Side-chain changes in a minibinder against a Pyrobaculum ferredoxin

The binder covers a surface of strands, loops and short helical segments, with both nonpolar and charged side chains. The target is a Pyrobaculum protein annotated as a ferredoxin subunit of nitrite reductase and ring-hydroxylating dioxygenase, and the sequence here may be one domain of it.

Target sequence: MVMVKVIEVAKLPEKAPVPVAVGTKALLVVKDGDKIYVADGICPHGRWLLSLGTYRDGHLTCKGHGTVYNLETGEGELKGYKYYIRTYEAVIKDGAVYVEI

The starting design, a helical minibinder of 69 residues: SPYLKAPDAQAFLRMARVLQAEKRRDPDVSVFRDPDFRRMVDELLRAYAKDHSPAELAELRAIRRELFQ

Backbone model:
């Protein structure tokens, strides 16, 4: 496993999702104050780009069918069904976000 | 602004290549039919046109065609 640079913290808007390509993966990044969430960027339900969705209070709503993902756990729910995205622990070093992949 | 979705020209190129791979894996993915997504890609192409080599720009235009065919 290798720590990989994702994006400089200064380039992250507050409370708005950003798509970032890291290697062959499309990731989702959200800064909310001191919290930085990093997760898979593609919704498993219909394969929507999650950064086109809506962020609120640690949750991201997919633009497609409206699955709401908890960005701390990766658990999503829609109409009683569960869906999952992988989350990554964000490590801040020298003003940039890193994750282990 | 387009810069919120891709902080620089090379970041945009890297994302375009990932999206191309996603399209090839699953051509019927709903995002490629989303006009908001197409508009974002076209805006980024325009915003970064001068920051790419001719070869990179040709690649980006080819990817764009493939994504939205």
């Amino acid at each position: 496993m290798v720590m990989v640079k994702v994006i400089e913290v200064a380039k992250l808007p507050e409370k708005a999702p950003v798509p970032v390509a890291v290697g062959t993966k499309a990731l989702l990044v959200v800064k909310d104050g001191d919290k930085i969430y990093v997760a898979d960027g593609i919704c498993p339900h219909g394969r929507w780009l999650l950064s086109l969705g809506t962020y609120r209070d640690g949750h991201l709503t997919c633009k497609g069918h409206g699955t709401v993902y908890n960005l701390e756990t990766g658990e999503g729910e829609l109409k009683g069904y569960k869906y999952y995205i992988r989350t990554y622990e964000a490590v801040i070093k020298d003003g940039a976000v890193y994750v282990e992949i | 602004s387009p810069y919120l979705k891709a902080p620089d020209a090379q970041a945009f190129l890297r994302m375009a290549r990932v999206l191309q791979a996603e399209k090839r894996r699953d051509p019927d993915v709903s995002v490629f039919r989303d006009p908001d997504f197409r508009r974002m890609v076209d805006e980024l192409l325009r915003a970064y046109a001068k920051d790419h080599s001719p070869a990179e720009l040709a690649e980006l235009r080819a990817i764009r065609r493939e994504l939205f065919q």

All structures and changes in binding described here come from computation, and none has been measured. Each mutant is made from, and compared with, the best design so far, called the working design.

D26E/F37D alters binder Asp26, a loop residue that grazes target Arg47, and binder Phe37, which rests on target Leu49 and Leu52 from helix 3. The mutant ranks lower and cannot be placed reliably on the target. Putting a carboxylate against leucines is a plausible cause, although the two changes are not separated.

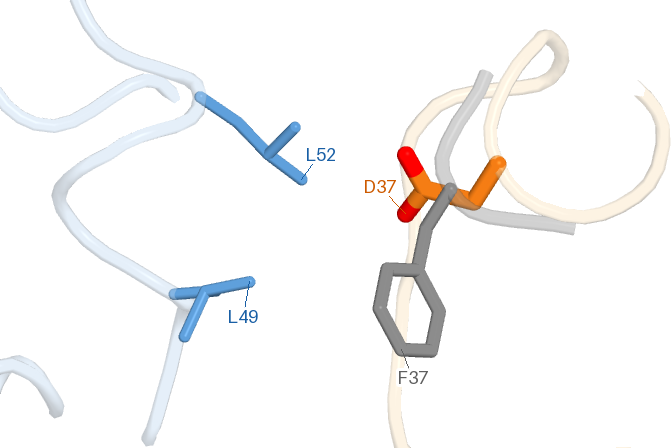
F37D on the earlier design's pose near target Leu49 and Leu52, with the old side chain gray, the new one orange and target residues blue. Throughout, dashed lines are the polar contacts of just the one model drawn; the text goes by what most predictions agree on, which may be fewer bonds.

In V18A/V29S, the valine replaced in helix 2 touches target Ala21, Thr24 and Ala26, and the one in the following loop touches target Arg47. Predicted affinity decreases. No dependable pose emerges; both changes remove nonpolar surface, and either could be responsible.

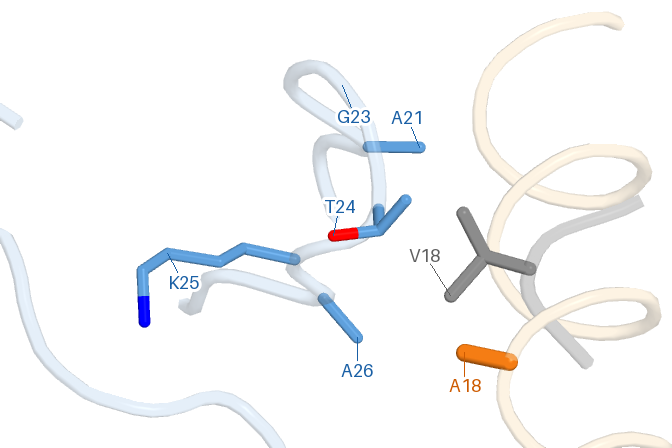
V18A beside target Ala21, Thr24, Lys25 and Ala26.

E22S replaces a helix 2 glutamate that forms a salt bridge with target Arg47. The change is expected to hurt, and it leaves the binder's placement uncertain. Serine is short and neutral, so the lost charge pair is the likely cost.

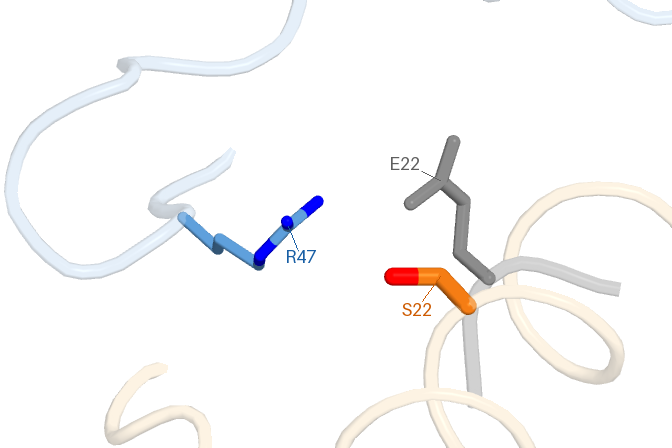
E22S beside target Arg47.

P7D/M15W changes binder Pro7, which lies against target Lys11, and binder Met15, which reaches from helix 2 to target Pro19, Val20, Ala21 and Ala26. This mutant ranks lower, with no well-defined complex. Tryptophan may be too bulky for the patch, or losing proline may loosen the binder's loop.

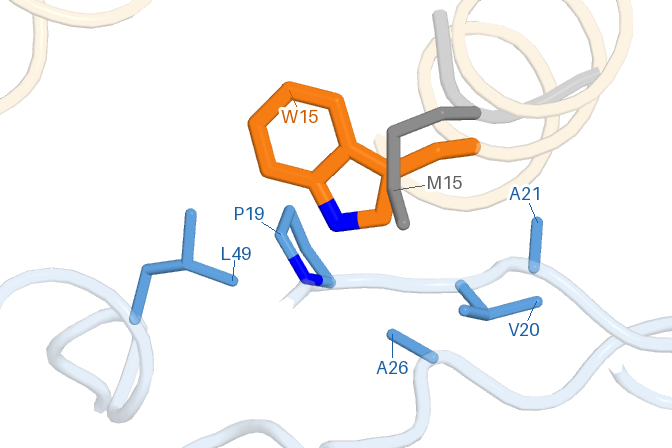
M15W among target Pro19, Val20, Ala21, Ala26 and Leu49.

V29M/S30N alters neighbors in the loop after helix 2, where the valine contacts target Arg47 and the serine target Trp48. Predicted affinity increases greatly, and this becomes the working design. Binder Met29 reaches target Ile42 as well as Arg47, while binder Asn30 lies against target Gly46 and Trp48 and hydrogen bonds to the Gly46 backbone. Longer nonpolar reach and the added hydrogen bond may both contribute, in unknown shares.

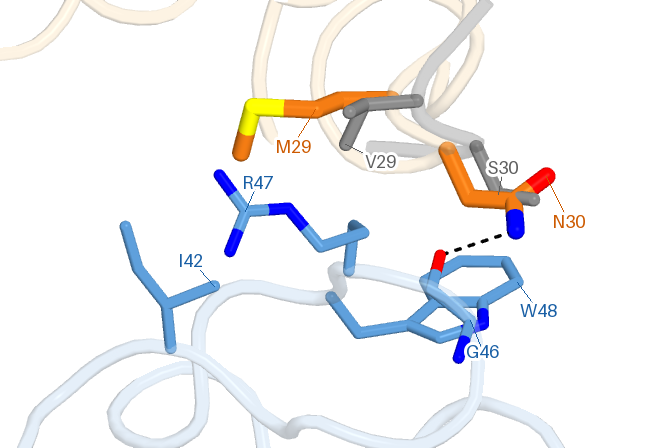
V29M/S30N with target Ile42, Gly46, Arg47 and Trp48.

M15K puts lysine in place of the methionine covering target Pro19, Val20, Ala21 and Ala26. It ranks far lower. The model finds no convincing pose, probably because this nonpolar patch offers nothing to compensate for burying a charge.

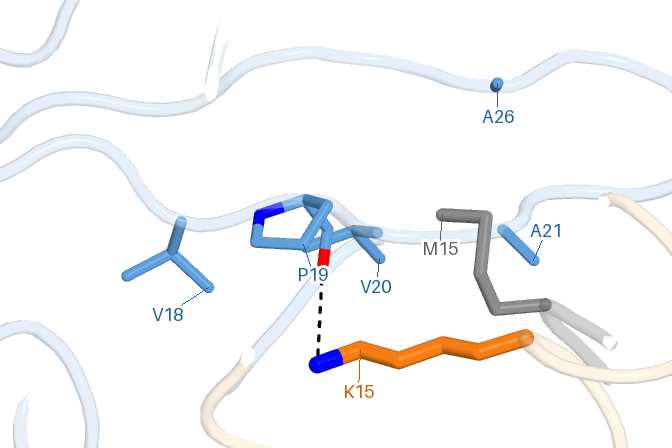
M15K near target Val18, Pro19, Val20, Ala21 and Ala26.

P2R replaces a helix 1 proline that only brushes target Pro17, Val18 and Ser51. Predicted affinity is essentially unchanged, and the proline stays. The arginine finds no lasting partner, which suggests that this position contributes little in this design.

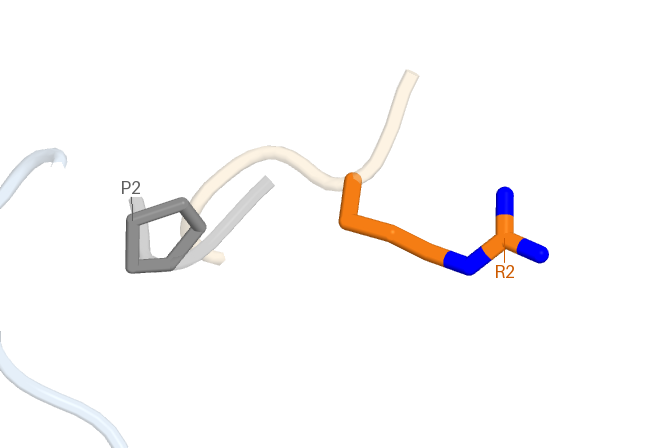
P2R, with the earlier binder laid onto the new pose and no target residue near enough to draw.

V18E/N30D introduces two acids, at binder Val18, now against target Thr24, Lys25 and Ala26, and at binder Asn30, which meets target Gly46 and Trp48. The pair is expected to hurt badly, and no reliable complex is predicted. Glutamate may suit a packed site poorly, and aspartate lacks the amide that can donate a hydrogen bond to a backbone carbonyl. Either could explain the drop.

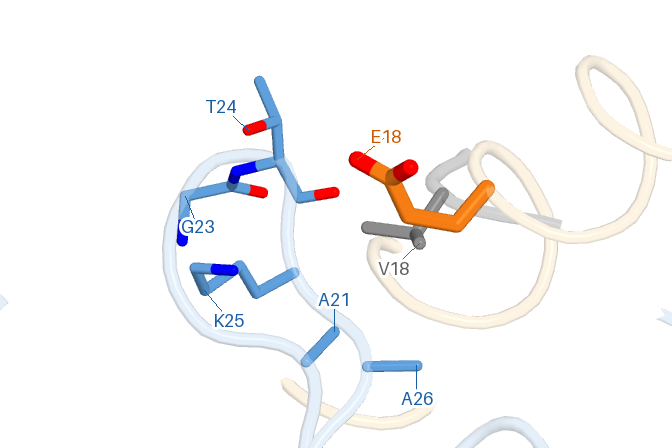
V18E beside target Ala21, Thr24, Lys25 and Ala26.

M15V/D34R changes the methionine on the target's Pro19 patch together with binder Asp34, which touches target Trp48 and forms a salt bridge with target Lys63. Predicted affinity decreases sharply, and the pose is unresolved. Valine may be too short to cover the patch, and arginine would bring a positive charge toward the lysine, but their effects cannot be told apart.

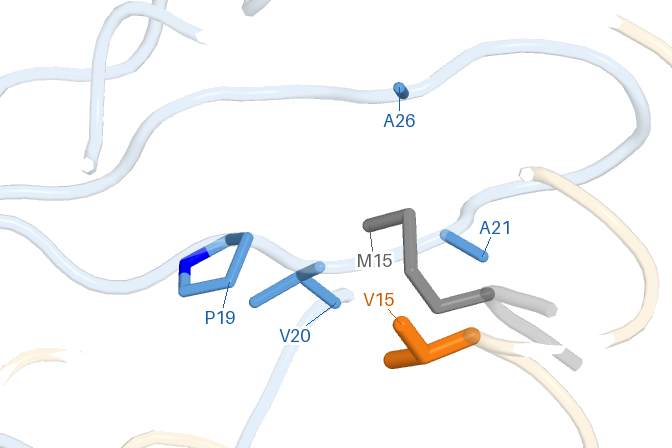
M15V on the earlier design's pose, with target Pro19, Val20, Ala21 and Ala26.

K5T/D34P replaces binder Lys5, which has no stable contact in the working design, and the same aspartate beside target Trp48 and Lys63. The mutant ranks far lower. The threonine skims target Pro17, Val18 and Pro19, the proline retains only the Trp48 contact, and binder Met40 picks up target Leu52. Losing the salt bridge is a reasonable explanation, though proline's backbone constraint or the threonine could also matter.

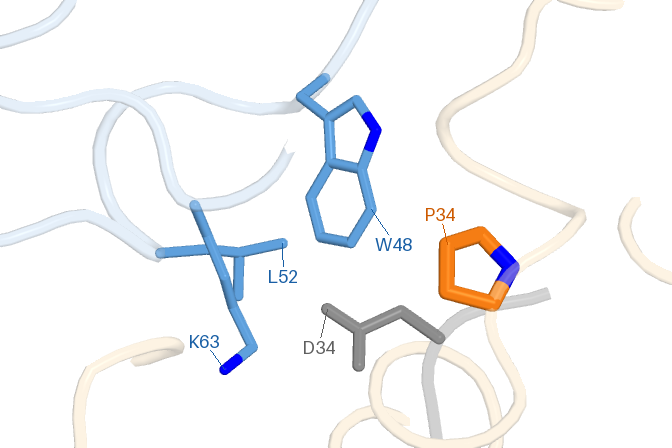
D34P with target Trp48, Leu52 and Lys63.

M15F substitutes an aromatic ring for the methionine over target Pro19, Val20, Ala21 and Ala26. It ranks far higher and is carried forward. Binder Phe15 gives up target Ala21, keeps the other contacts and adds target Leu49. The rigid ring seems to have the right size to bridge the nonpolar strand surface and that loop leucine.

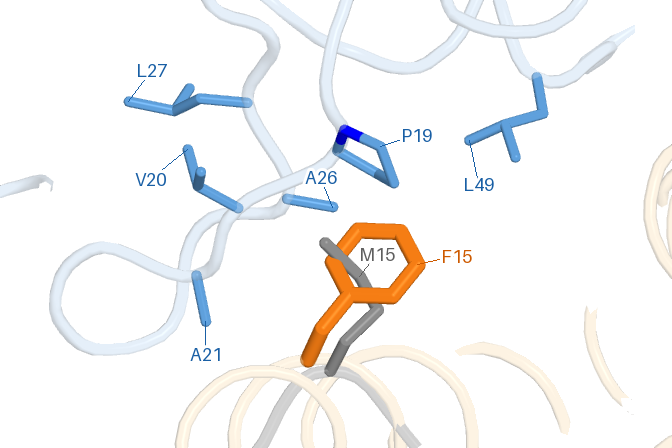
M15F among target Pro19, Val20, Ala21, Ala26, Leu27 and Leu49.

M29E exchanges the methionine lying on target Ile42 and Arg47 for glutamate. Predicted affinity decreases steeply, and no trustworthy pose remains. An acid near arginine can look attractive, but this position apparently needs nonpolar contact with the isoleucine and perhaps the arginine's carbon chain.

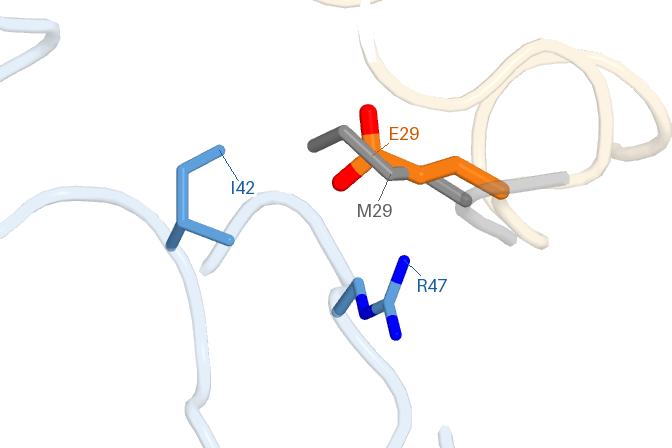
M29E beside target Ile42 and Arg47.

P7M replaces a loop proline that makes no consistent target contact in the working design. The change is expected to help and is kept. Binder Met7 settles on target Pro19, while binder Pro2 gains target Pro13 and binder Lys5 gains target Lys11 and Leu12. The salt bridge from binder Asp8 to target Lys11 is lost, as is the contact of binder Phe15 with target Val20. The benefit may come from both added nonpolar packing and a shift of helix 1.

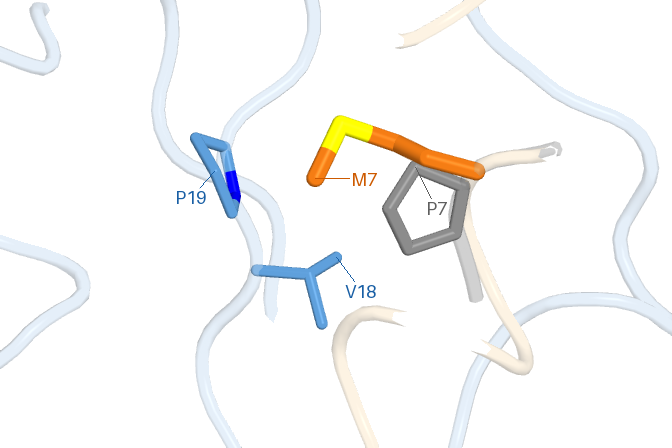
P7M near target Val18 and Pro19.

R65D reverses a charge in helix 4, at a residue with no regular partner on the target. The mutant ranks about the same and is not adopted. The aspartate also stays unengaged, which probably explains the neutral result. Elsewhere, binder Phe15 regains target Val20 and binder Lys5 loses target Leu12.

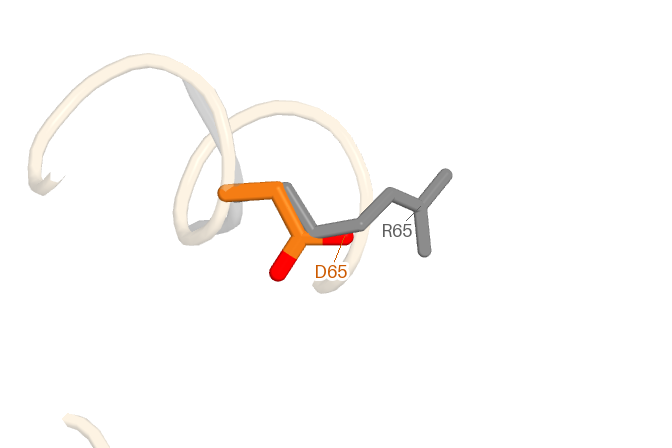
R65D, with no target residue close enough to show.

K5E reverses the charge of binder Lys5, now lying along target Lys11, Leu12 and Pro13. Predicted affinity holds roughly level, so the lysine remains. The glutamate makes only glancing contact with target Lys11, and binder Phe15 again meets target Val20. The lysine's contacts therefore appear to be worth little.

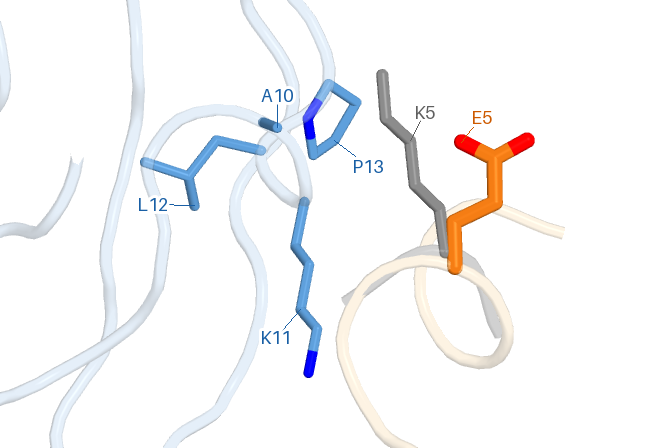
K5E near target Ala10, Lys11, Leu12 and Pro13.

A6S/F15M alters binder Ala6, which touches target Val18, and binder Phe15, which covers target Pro19, Ala26 and Leu49. It ranks lower. The serine still touches target Val18, and the methionine recovers target Val20 and Ala21 but loses Leu49. Helix 1 also loses its contacts with target Leu12 and Pro13. The result agrees with the earlier preference for phenylalanine, although serine may share the cost.

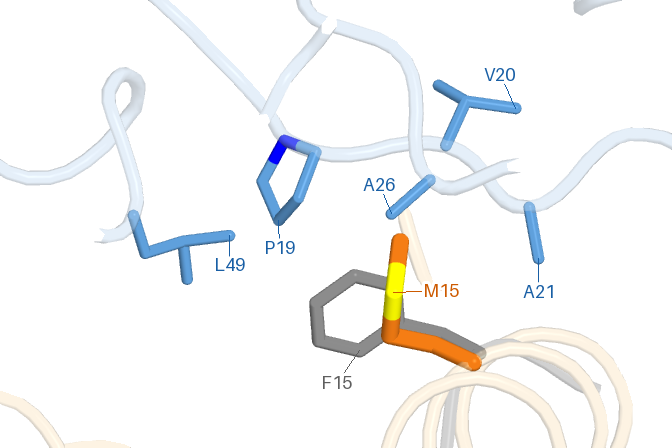
F15M among target Pro19, Val20, Ala21, Ala26 and Leu49.

The best design overall carries P7M/M15F/V29M/S30N. It ranks far higher than the start, and its interface is predicted with confidence.

Final sequence: SPYLKAMDAQAFLRFARVLQAEKRRDPDMNVFRDPDFRRMVDELLRAYAKDHSPAELAELRAIRRELFQ

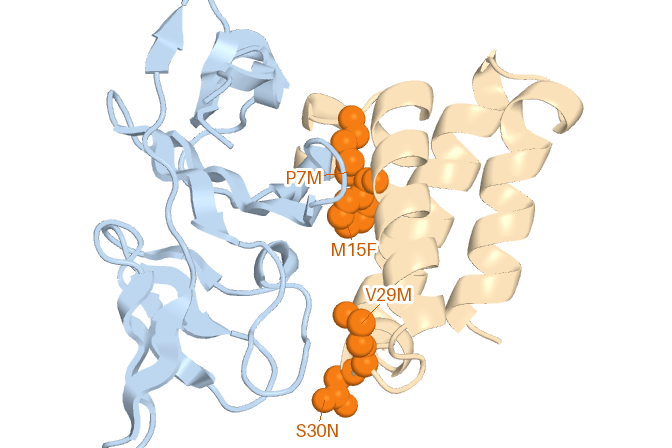
The final complex, with the target pale blue, the binder pale orange and the side chains of P7M/M15F/V29M/S30N as orange spheres.

The predictions favor a binder that covers the nonpolar surface around target Pro19, Ala26, Leu49 and Leu52. Phenylalanine is the best residue tried at binder position 15, and methionine improves on proline at position 7, each shown by a single change. Binder Val18 and Phe37 appear worth keeping, although they are changed only in pairs. Binder Tyr3 and Met40 also cover this surface but are untested.

Along the target loop from Ile42 to Trp48, the favored combination is a long nonpolar side chain at binder position 29 and a hydrogen-bonding amide at 30, with the backbones of binder Asn30 and Val31 bonding to the target backbone. Acids are favored where they form salt bridges: binder Glu22 with target Arg47 and, on less direct evidence, binder Asp34 and the untested Asp36 with target Lys63.

The predictions argue against lysine at binder position 15, glutamate at 29 and removal of the acid at 22. Paired changes also cast doubt on acids at 7, 18, 30 and 37, on tryptophan or valine at 15, and on replacing Asp34. The charge changes tried at binder positions 2, 5 and 65 make little difference to predicted affinity.